The starting design is a nanobody modelled against a bacterial acyltransferase, which it meets with all three CDR loops and part of its framework.

Starting nanobody: EVQLVESGGGLVQAGGSLRLSCVASGIDIGSKYMAWYRQPPGNERDWVATIFGSSLIYADSVKGRFTVSRDNAKNTLYLQMNSLEPEDTATYYCWDAEDNIWGQGTLVTVSS

Target: MNSVTIESDILLAVFVHITDHSHEYRKVGLPIRIQSVFSKGPVVIKKGAWLAFGCHVLSGVTVGEYSVVAANSVVTKDVPPYSVVAGNPAHIVSAYDFEEKCWKRVEKSAKG

In silico complex, binder last:
């Protein structure tokens, strides 16, 4: 059983897409259209999140509290609370530092 | 290869304490955005706490009872859990949000 749960104080911009399932394609020799539908689990949008214009959220994803999904992003994995994710596939680009009281860019993992 | 391994879970009476460890290999946890999540039996994952640089952020349900810390010399993230209650029963996971790496989880059962 799959679901999409949207908590309070969410801002959803135009053309946001949230999907709790996808098509199975991995059986070689069968057309994709007849293979089963699958899901990686429910989608949860936590309190205070902002999903900007044109973003997509795939199955099994939790979008954390007070997070931002930047415009046109494709979210394939969980979004940390108090962070901004961007891209396709989306990755964390900044997070709020409560000690310094400012948003700080997040250093990307070693990809040249 | 990048790996996070949690330990320290177990059975504890209400009011008790546990300290969870998350040992990282293949990455330096340094000042990364690291988080603890928990998944109660039959429920979705809930955010517990975050450490990002010097910033510590806690979910309201654990604030004042749980403390997150890290020891960079041991490349280890800790979650000190005090005044445990039955609703704290869950599998606890550490998460490297920047690389999207989850540990295997450690089960905490709070009886009574």
């Amino acid at each position: 059983m799959n679901s999409v749960t949207i908590e309070s104080d969410i801002l959803l911009a135009v053309f946001v897409h949230i999907t709790d399932h996808s098509h199975e394609y991995r059986k070689v020799g069968l057309p994709i259209r007849i293979q089963s539908v699958f899901s990686k689990g429910p989608v949860v949008i936590k309190k205070g999140a902002w999903l900007a214009f044109g973003c997509h959220v795939l199955s099994g994803v939790t979008v954390g509290e007070y997070s931002v999904v930047a415009a046109n992003s494709v979210v394939t994995k969980d979004v940390p609370p108090y962070s901004v994710v961007a891209g396709n596939p989306a990755h964390i680009v900044s997070a709020y530092d409560f000690e310094e009281k400012c948003w700080k860019r997040v250093e990307k993992s070693a990809k040249g | 290869e990048v790996q996070l391994v949690e330990s320290g879970g177990g059975l504890v009476q209400a009011g008790g304490s546990l300290r969870l460890s998350c040992v990282a290999s293949g990455i330096d946890i340094g000042s990364k955005y690291m988080a603890w999540y928990r998944q109660p039996p039959g429920n979705e994952r809930d955010w517990v706490a975050t450490i990002f640089g010097s910033s510590l952020i806690y979910a309201d349900s654990v604030k004042g009872r749980f403390t997150v810390s890290r020891d960079n010399a041991k490349n280890t993230l800790y979650l000190q859990m005090n005044s445990l209650e039955p609703e704290d029963t869950a599998t606890y996971y550490c998460w490297d949000a920047e690389d999207n790496i989850w540990g295997q989880g450690t089960l905490v059962t709070v009886s009574s």

The binder's Y33, W47, W95 and A97 gather around target P80 and P81, and its R45 forms a salt bridge with target D78. CDR2 lies against target A95, D97, F98 and K104, while CDR3 also reaches target K77 and V106. Numbering is sequential along each chain, with no antibody scheme. All structures and outcomes are computed, with each effect judged by comparing predicted interfaces and none measured.

What happens when the binder takes Y to K at position 33, W to R at position 95 and A to P at position 97? All three original residues touch target P80, with Y33 also meeting target P81, I92 and A95, and W95 target D78. The variant ranks worse than the start and has no reliable pose. Trading two rings for charged chains may spoil a nonpolar patch, though proline could also distort CDR3.

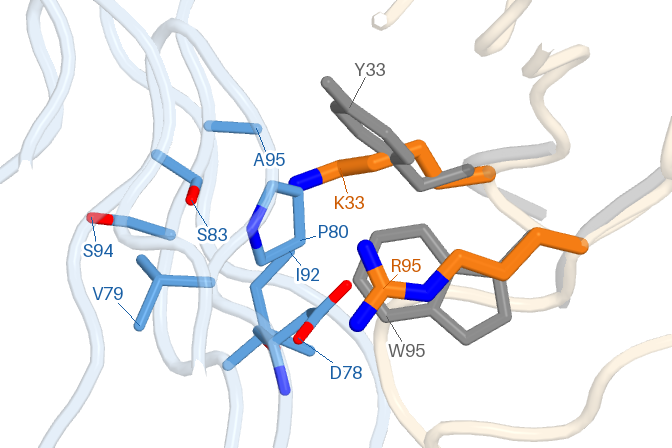
Y to K at position 33 and W to R at position 95, laid onto the earlier pose near target D78, P80 and I92, with old side chains gray, new ones orange and target residues blue. Throughout, dashed lines are the polar contacts of just the one model drawn; the text follows the consensus of the predictions, so the two can differ.

How does S to H at position 55 fare with W to R at position 95? Binder S55 touches target D97 and hydrogen-bonds to the target F98 backbone, while W95 rests on target D78 and P80. The predicted effect is negative, and the binder's placement is uncertain. Histidine may crowd the serine's site, or the tryptophan may be missed.

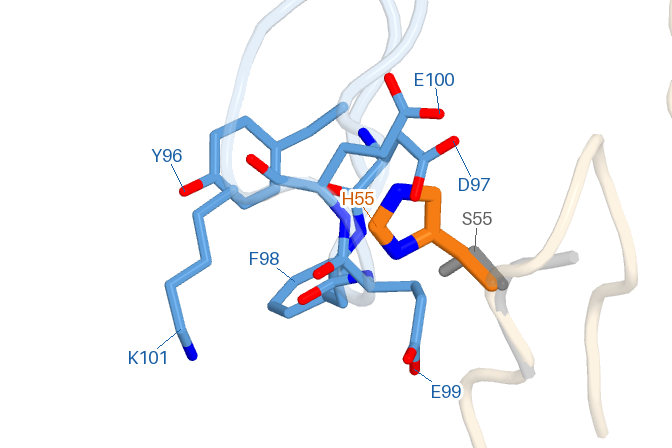
S to H at position 55, laid onto the earlier pose near target D97 and F98.

What about F to Y at position 52 with N to P at position 100? Binder F52 lies against target A95, K104 and V106, and N100 against target K77. This pair ranks worse, so the start remains the current lead. No dependable pose emerges, but a buried hydroxyl or a constrained loop could be responsible.

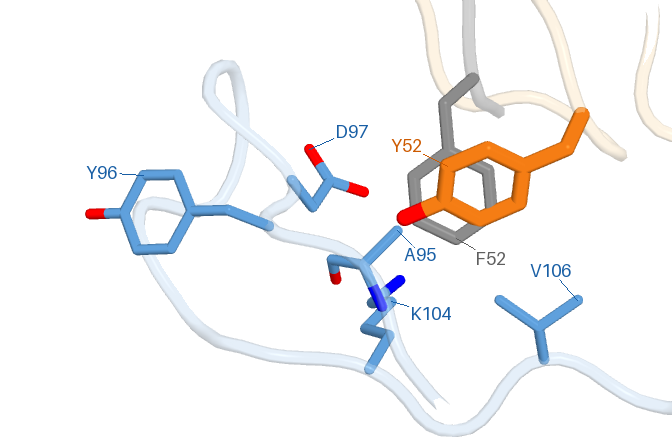
F to Y at position 52, beside target A95, K104 and V106.

What follows from G to R at position 53 and A to V at position 97? The glycine has no lasting contact, and the alanine touches target P80. The design ranks better and becomes the current lead. Binder V97 spans target P80 and I92, plausibly filling a nonpolar gap, while R53 lies against target K104 despite their like charges. Binder K32 gains a hydrogen bond to target S109, although Y33 loses its bond to target P81 and E98 leaves target I92. Neither mutation can be credited alone.

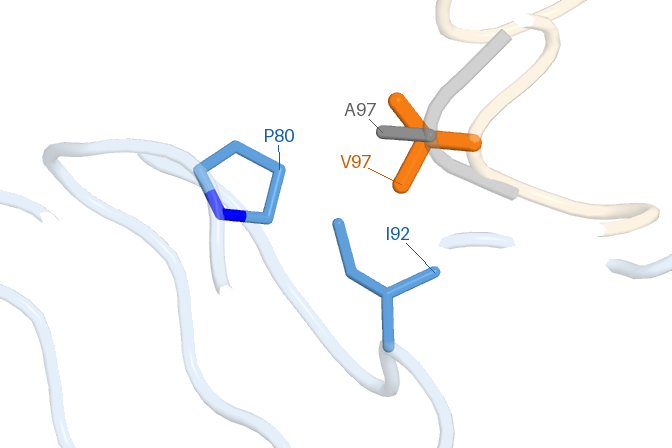
A to V at position 97, beside target P80 and I92.

How does the new lead respond to Y to L at position 33, V to I at position 97 and N to Q at position 100? Binder Y33 touches target P80, I92, A95 and V106, V97 shares the first two, and N100 meets target K77. The modelled interaction gets far weaker, with no trustworthy pose. Reshaping two residues on one patch may disturb their joint fit.

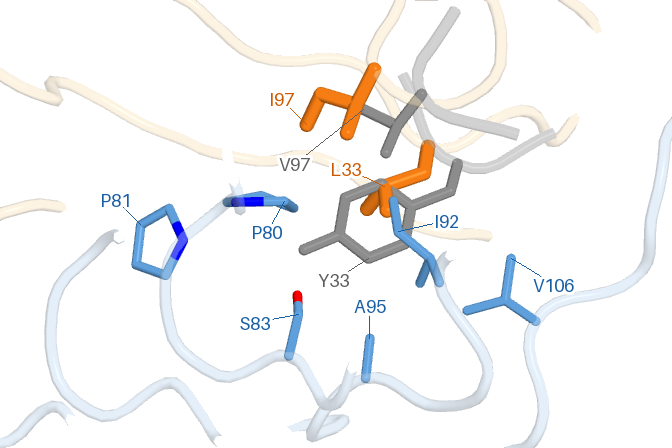
Y to L at position 33 and V to I at position 97, near target P80 and I92.

And Y to V at position 33 with V to I at position 97, replacing the same two partners of target P80 and I92? This step ranks far worse, and the binder cannot be placed reliably. Isoleucine is common to both attempts and may be too large, but position 33 changes each time too.

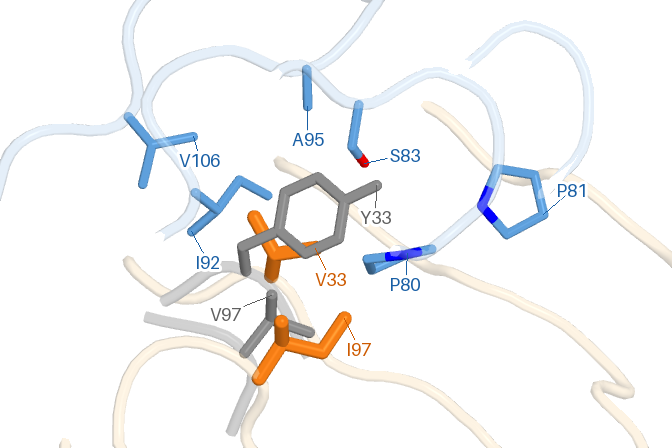
Y to V at position 33 and V to I at position 97, near target P80 and I92.

What comes of W to Y at position 95 with N to Q at position 100? Binder W95 covers target K77, D78 and P80, and N100 also touches that lysine. The pair is computed to be highly unfavorable, leaving the pose unresolved. Tyrosine may be unable to replace the broader tryptophan ring, though glutamine's share is unknown.

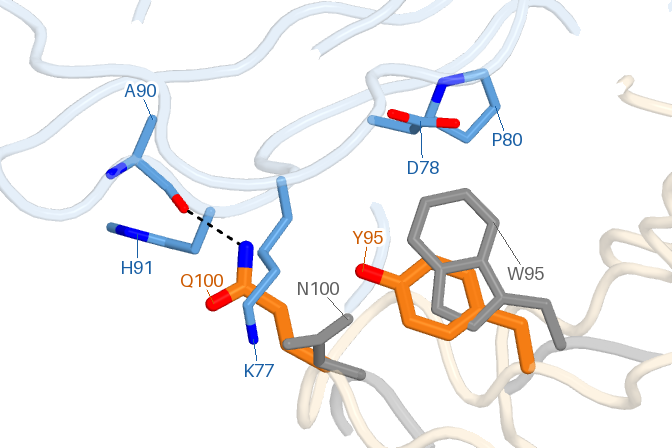
W to Y at position 95 and N to Q at position 100, near target K77, D78 and P80.

Where do S to A at position 55 and I to M at position 57 leave the design? Both original residues contact target F98, and the serine also touches target D97. The variant is expected to be a far weaker binder and has no clear pose. Losing the serine hydroxyl may cost a hydrogen bond, and flexible methionine may pack less neatly.

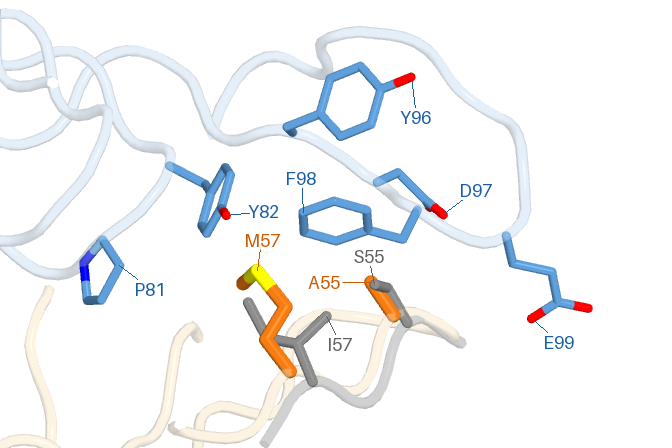
S to A at position 55 and I to M at position 57, near target Y82, D97 and F98.

What is the effect of G to W at position 26, S to H at position 54 and I to L at position 57? Binder G26 has no regular partner, S54 grazes target D97 and E99, and I57 touches target F98. The ranking is about the same, and the mutations are not kept. Binder H54 meets target E99, L57 touches target Y82 and F98, and W26 finds no partner. The added contacts bring no evident net gain.

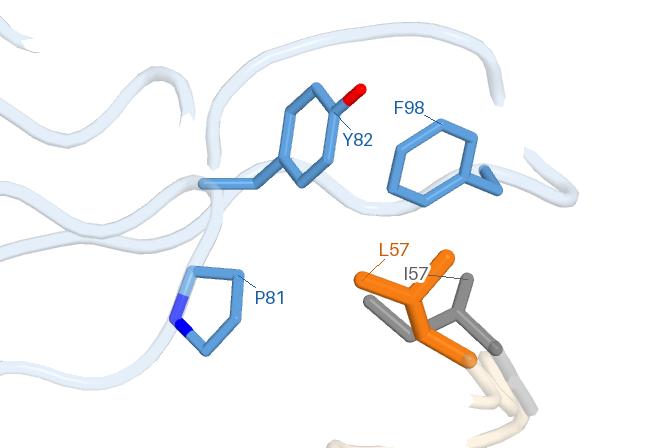
I to L at position 57, beside target Y82 and F98.

How do S to K at position 31 and F to Y at position 52 perform together? The serine makes no consistent contact, while the phenylalanine sits against target A95, K104 and V106. The predicted effect is strongly negative, without a credible pose. A second setback involving this tyrosine suggests that its hydroxyl fits poorly, although neither step isolates it.

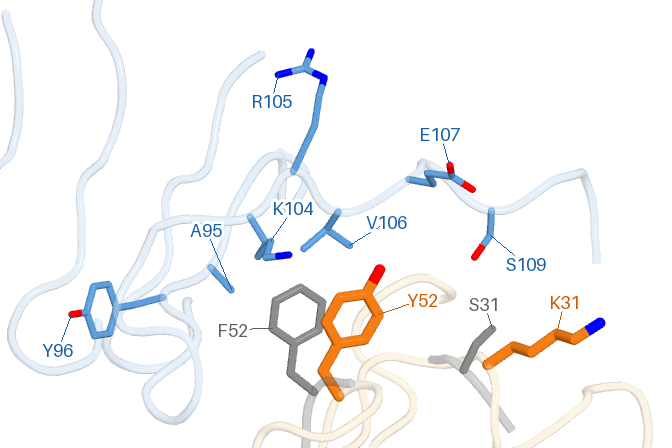
F to Y at position 52 and S to K at position 31, near target A95, K104 and V106.

What do G to Y at position 26 and V to L at position 97 bring? The glycine lacks a stable contact, and the valine bridges target P80 and I92. The design ranks far worse, and its placement is unclear. Since position 26 has already accepted tryptophan in a neutral step, the longer leucine is the likelier cause.

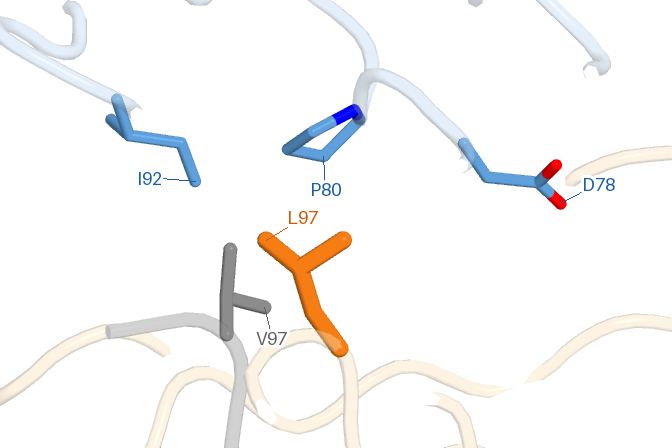
V to L at position 97, near target P80 and I92.

What if CDR3 takes E to V at position 98 and N to D at position 100? Binder E98 touches target V106, and N100 touches target K77. The modelled interaction gets stronger, and both mutations join the current lead. Binder V98 now rests on target K108, and D100 adds a salt bridge with target K77. Elsewhere, binder R53 gains salt bridges with target D97 and E100, and binder D99 hydrogen-bonds to target S109, while R45 loses its bridge to target D78. Better charge pairing overall may explain the gain.

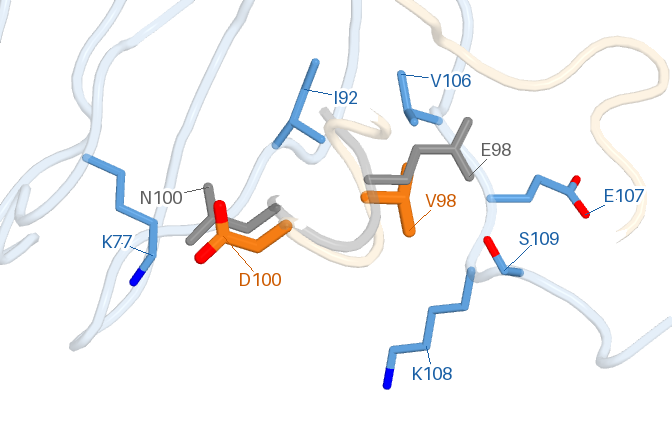
E to V at position 98 and N to D at position 100, near target K77, V106 and K108.

How does this lead handle I to V at position 27, S to T at position 55 and V to L at position 97? Binder I27 has no persistent contact, S55 meets target D97 and F98, and V97 meets target P80 and I92. The result ranks far worse. Binder T55 keeps the serine's contacts and adds a hydrogen bond to target D97, L97 keeps the valine's partners, and V27 stays unengaged. These local contacts do not explain the drop, but binder R53 loses both salt bridges, perhaps because the larger side chains shift the fit.

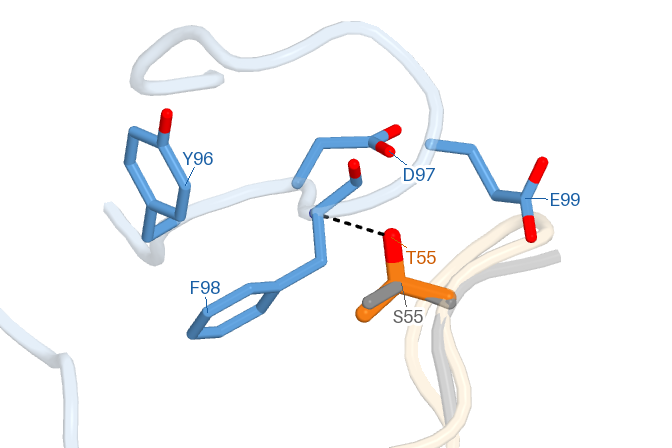
S to T at position 55, beside target D97 and F98.

What results from Y to N at position 33 and W to F at position 95? The tyrosine covers target P80, I92, A95 and V106, and the tryptophan target D78 and P80. The step is computed to be very unfavorable and yields no reliable pose. Shrinking both residues may remove too much nonpolar surface around target P80.

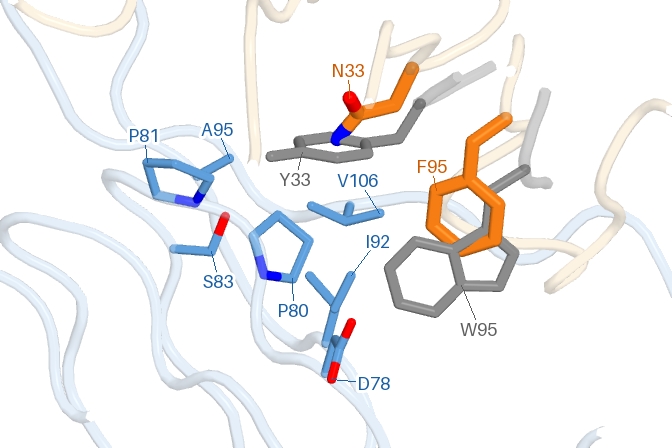
Y to N at position 33 and W to F at position 95, near target D78, P80 and I92.

What about Y to D at position 33, R to K at position 53 and D to V at position 96? Binder Y33 lies on the patch around target I92, R53 pairs with target D97 and E100, and binder D96 has no regular target partner. A far weaker binder is expected, and its pose is undetermined. A carboxylate on a nonpolar patch is a plausible cost, and lysine may not reproduce arginine's pairing.

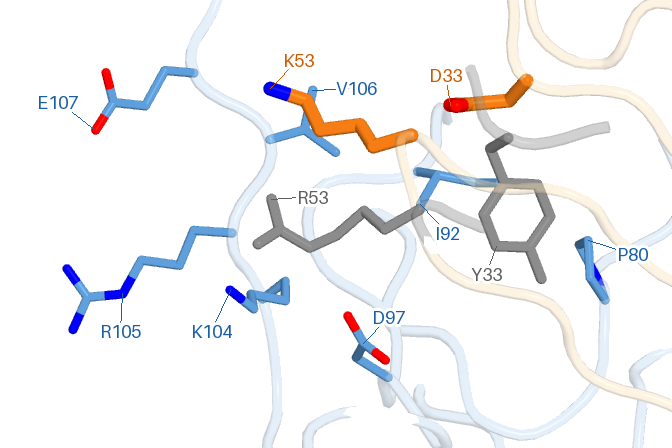
Y to D at position 33 and R to K at position 53, near target I92, D97 and K104.

How do G to E at position 26 and W to K at position 95 compare with the current lead? Only the tryptophan has lasting contacts, with target D78 and P80. The variant ranks far worse and cannot be positioned with confidence. Lysine could in principle pair with target D78, but probably cannot replace a flat ring against proline.

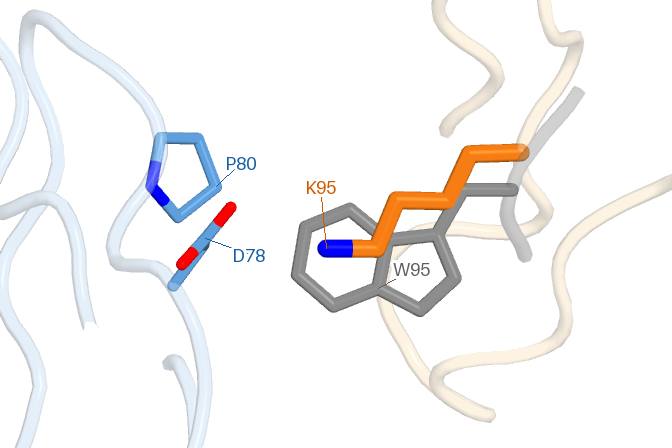
W to K at position 95, beside target D78 and P80.

What happens with S to R at position 54 and V to W at position 98? Binder S54 only brushes target E99, and V98 touches target K108. The predicted effect is sharply negative, with no settled pose to explain it. Either of the much bulkier side chains could crowd the interface.

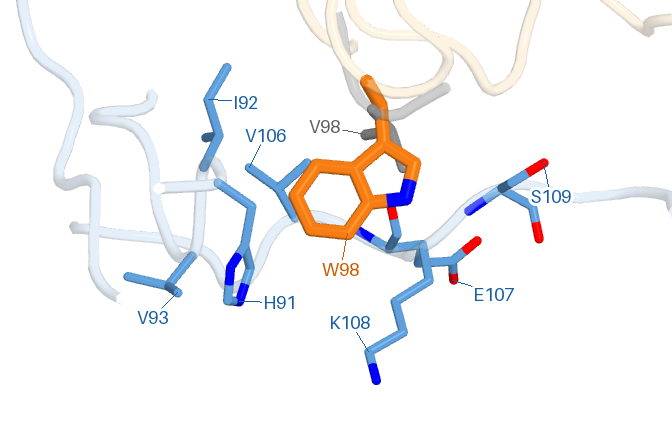
V to W at position 98, near target V106 and K108.

What if CDR1 takes G to S at position 30, K to L at position 32 and Y to V at position 33? Binder G30 has no consistent contact, K32 hydrogen-bonds to target S109, and Y33 touches target P80, I92, A95 and V106. The design ranks better, and all three mutations are kept. Binder L32 rests against target S109, V33 retains target I92 and V106, and S30 remains unengaged. The contacts offer no clear reason for the gain. Valine is evidently acceptable at position 33 here, so its earlier setback may reflect the accompanying isoleucine at position 97 or the different surrounding sequence.

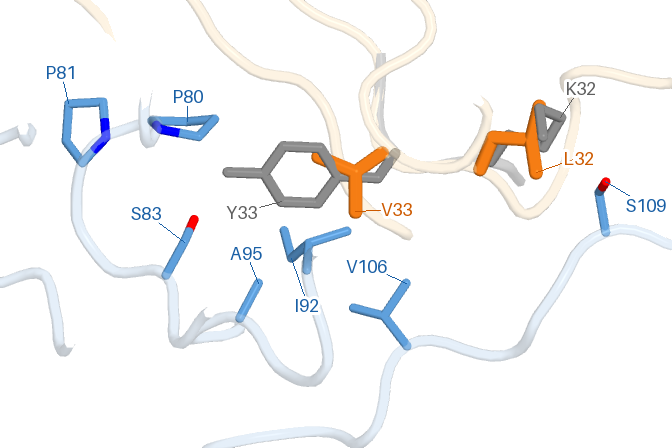
Y to V at position 33 and K to L at position 32, near target I92, V106 and S109.

This design is the best overall, carrying S30, L32, V33, R53, V97, V98 and D100. It ranks far better than the start, and its interface is predicted with moderate confidence.

Final nanobody: EVQLVESGGGLVQAGGSLRLSCVASGIDISSLVMAWYRQPPGNERDWVATIFRSSLIYADSVKGRFTVSRDNAKNTLYLQMNSLEPEDTATYYCWDVVDDIWGQGTLVTVSS

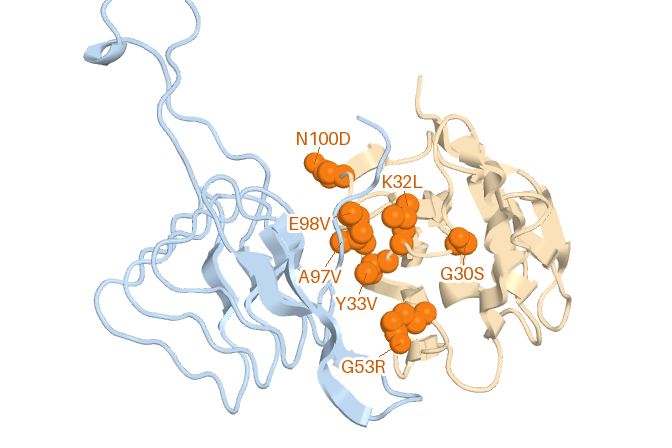
The whole final complex, with the target pale blue, the binder pale orange and side chains that differ from the start as orange spheres.

For this target, the predictions favor a closely fitted nonpolar center. Binder W95 lays a broad ring on target D78 and P80, V97 fits against target P80 and I92, and F52 covers target A95, K104 and V106. Position 33 appears to need nonpolar surface against target I92 and V106, supplied by tyrosine or, alongside binder S30 and L32, by valine.

Around that center, they favor complementary polar groups: binder R53 with target D97 and E100, binder D100 with target K77, binder D99 with target S109, and a small serine at position 55 beside the target F98 backbone. Binder R45 also pairs with target D78 again in the final model. The predictions argue against replacing binder W95, going larger than valine at position 97, adding a hydroxyl at position 52, or putting a charged or small polar residue at position 33. Each of these preferences is inferred from mutations made in combination.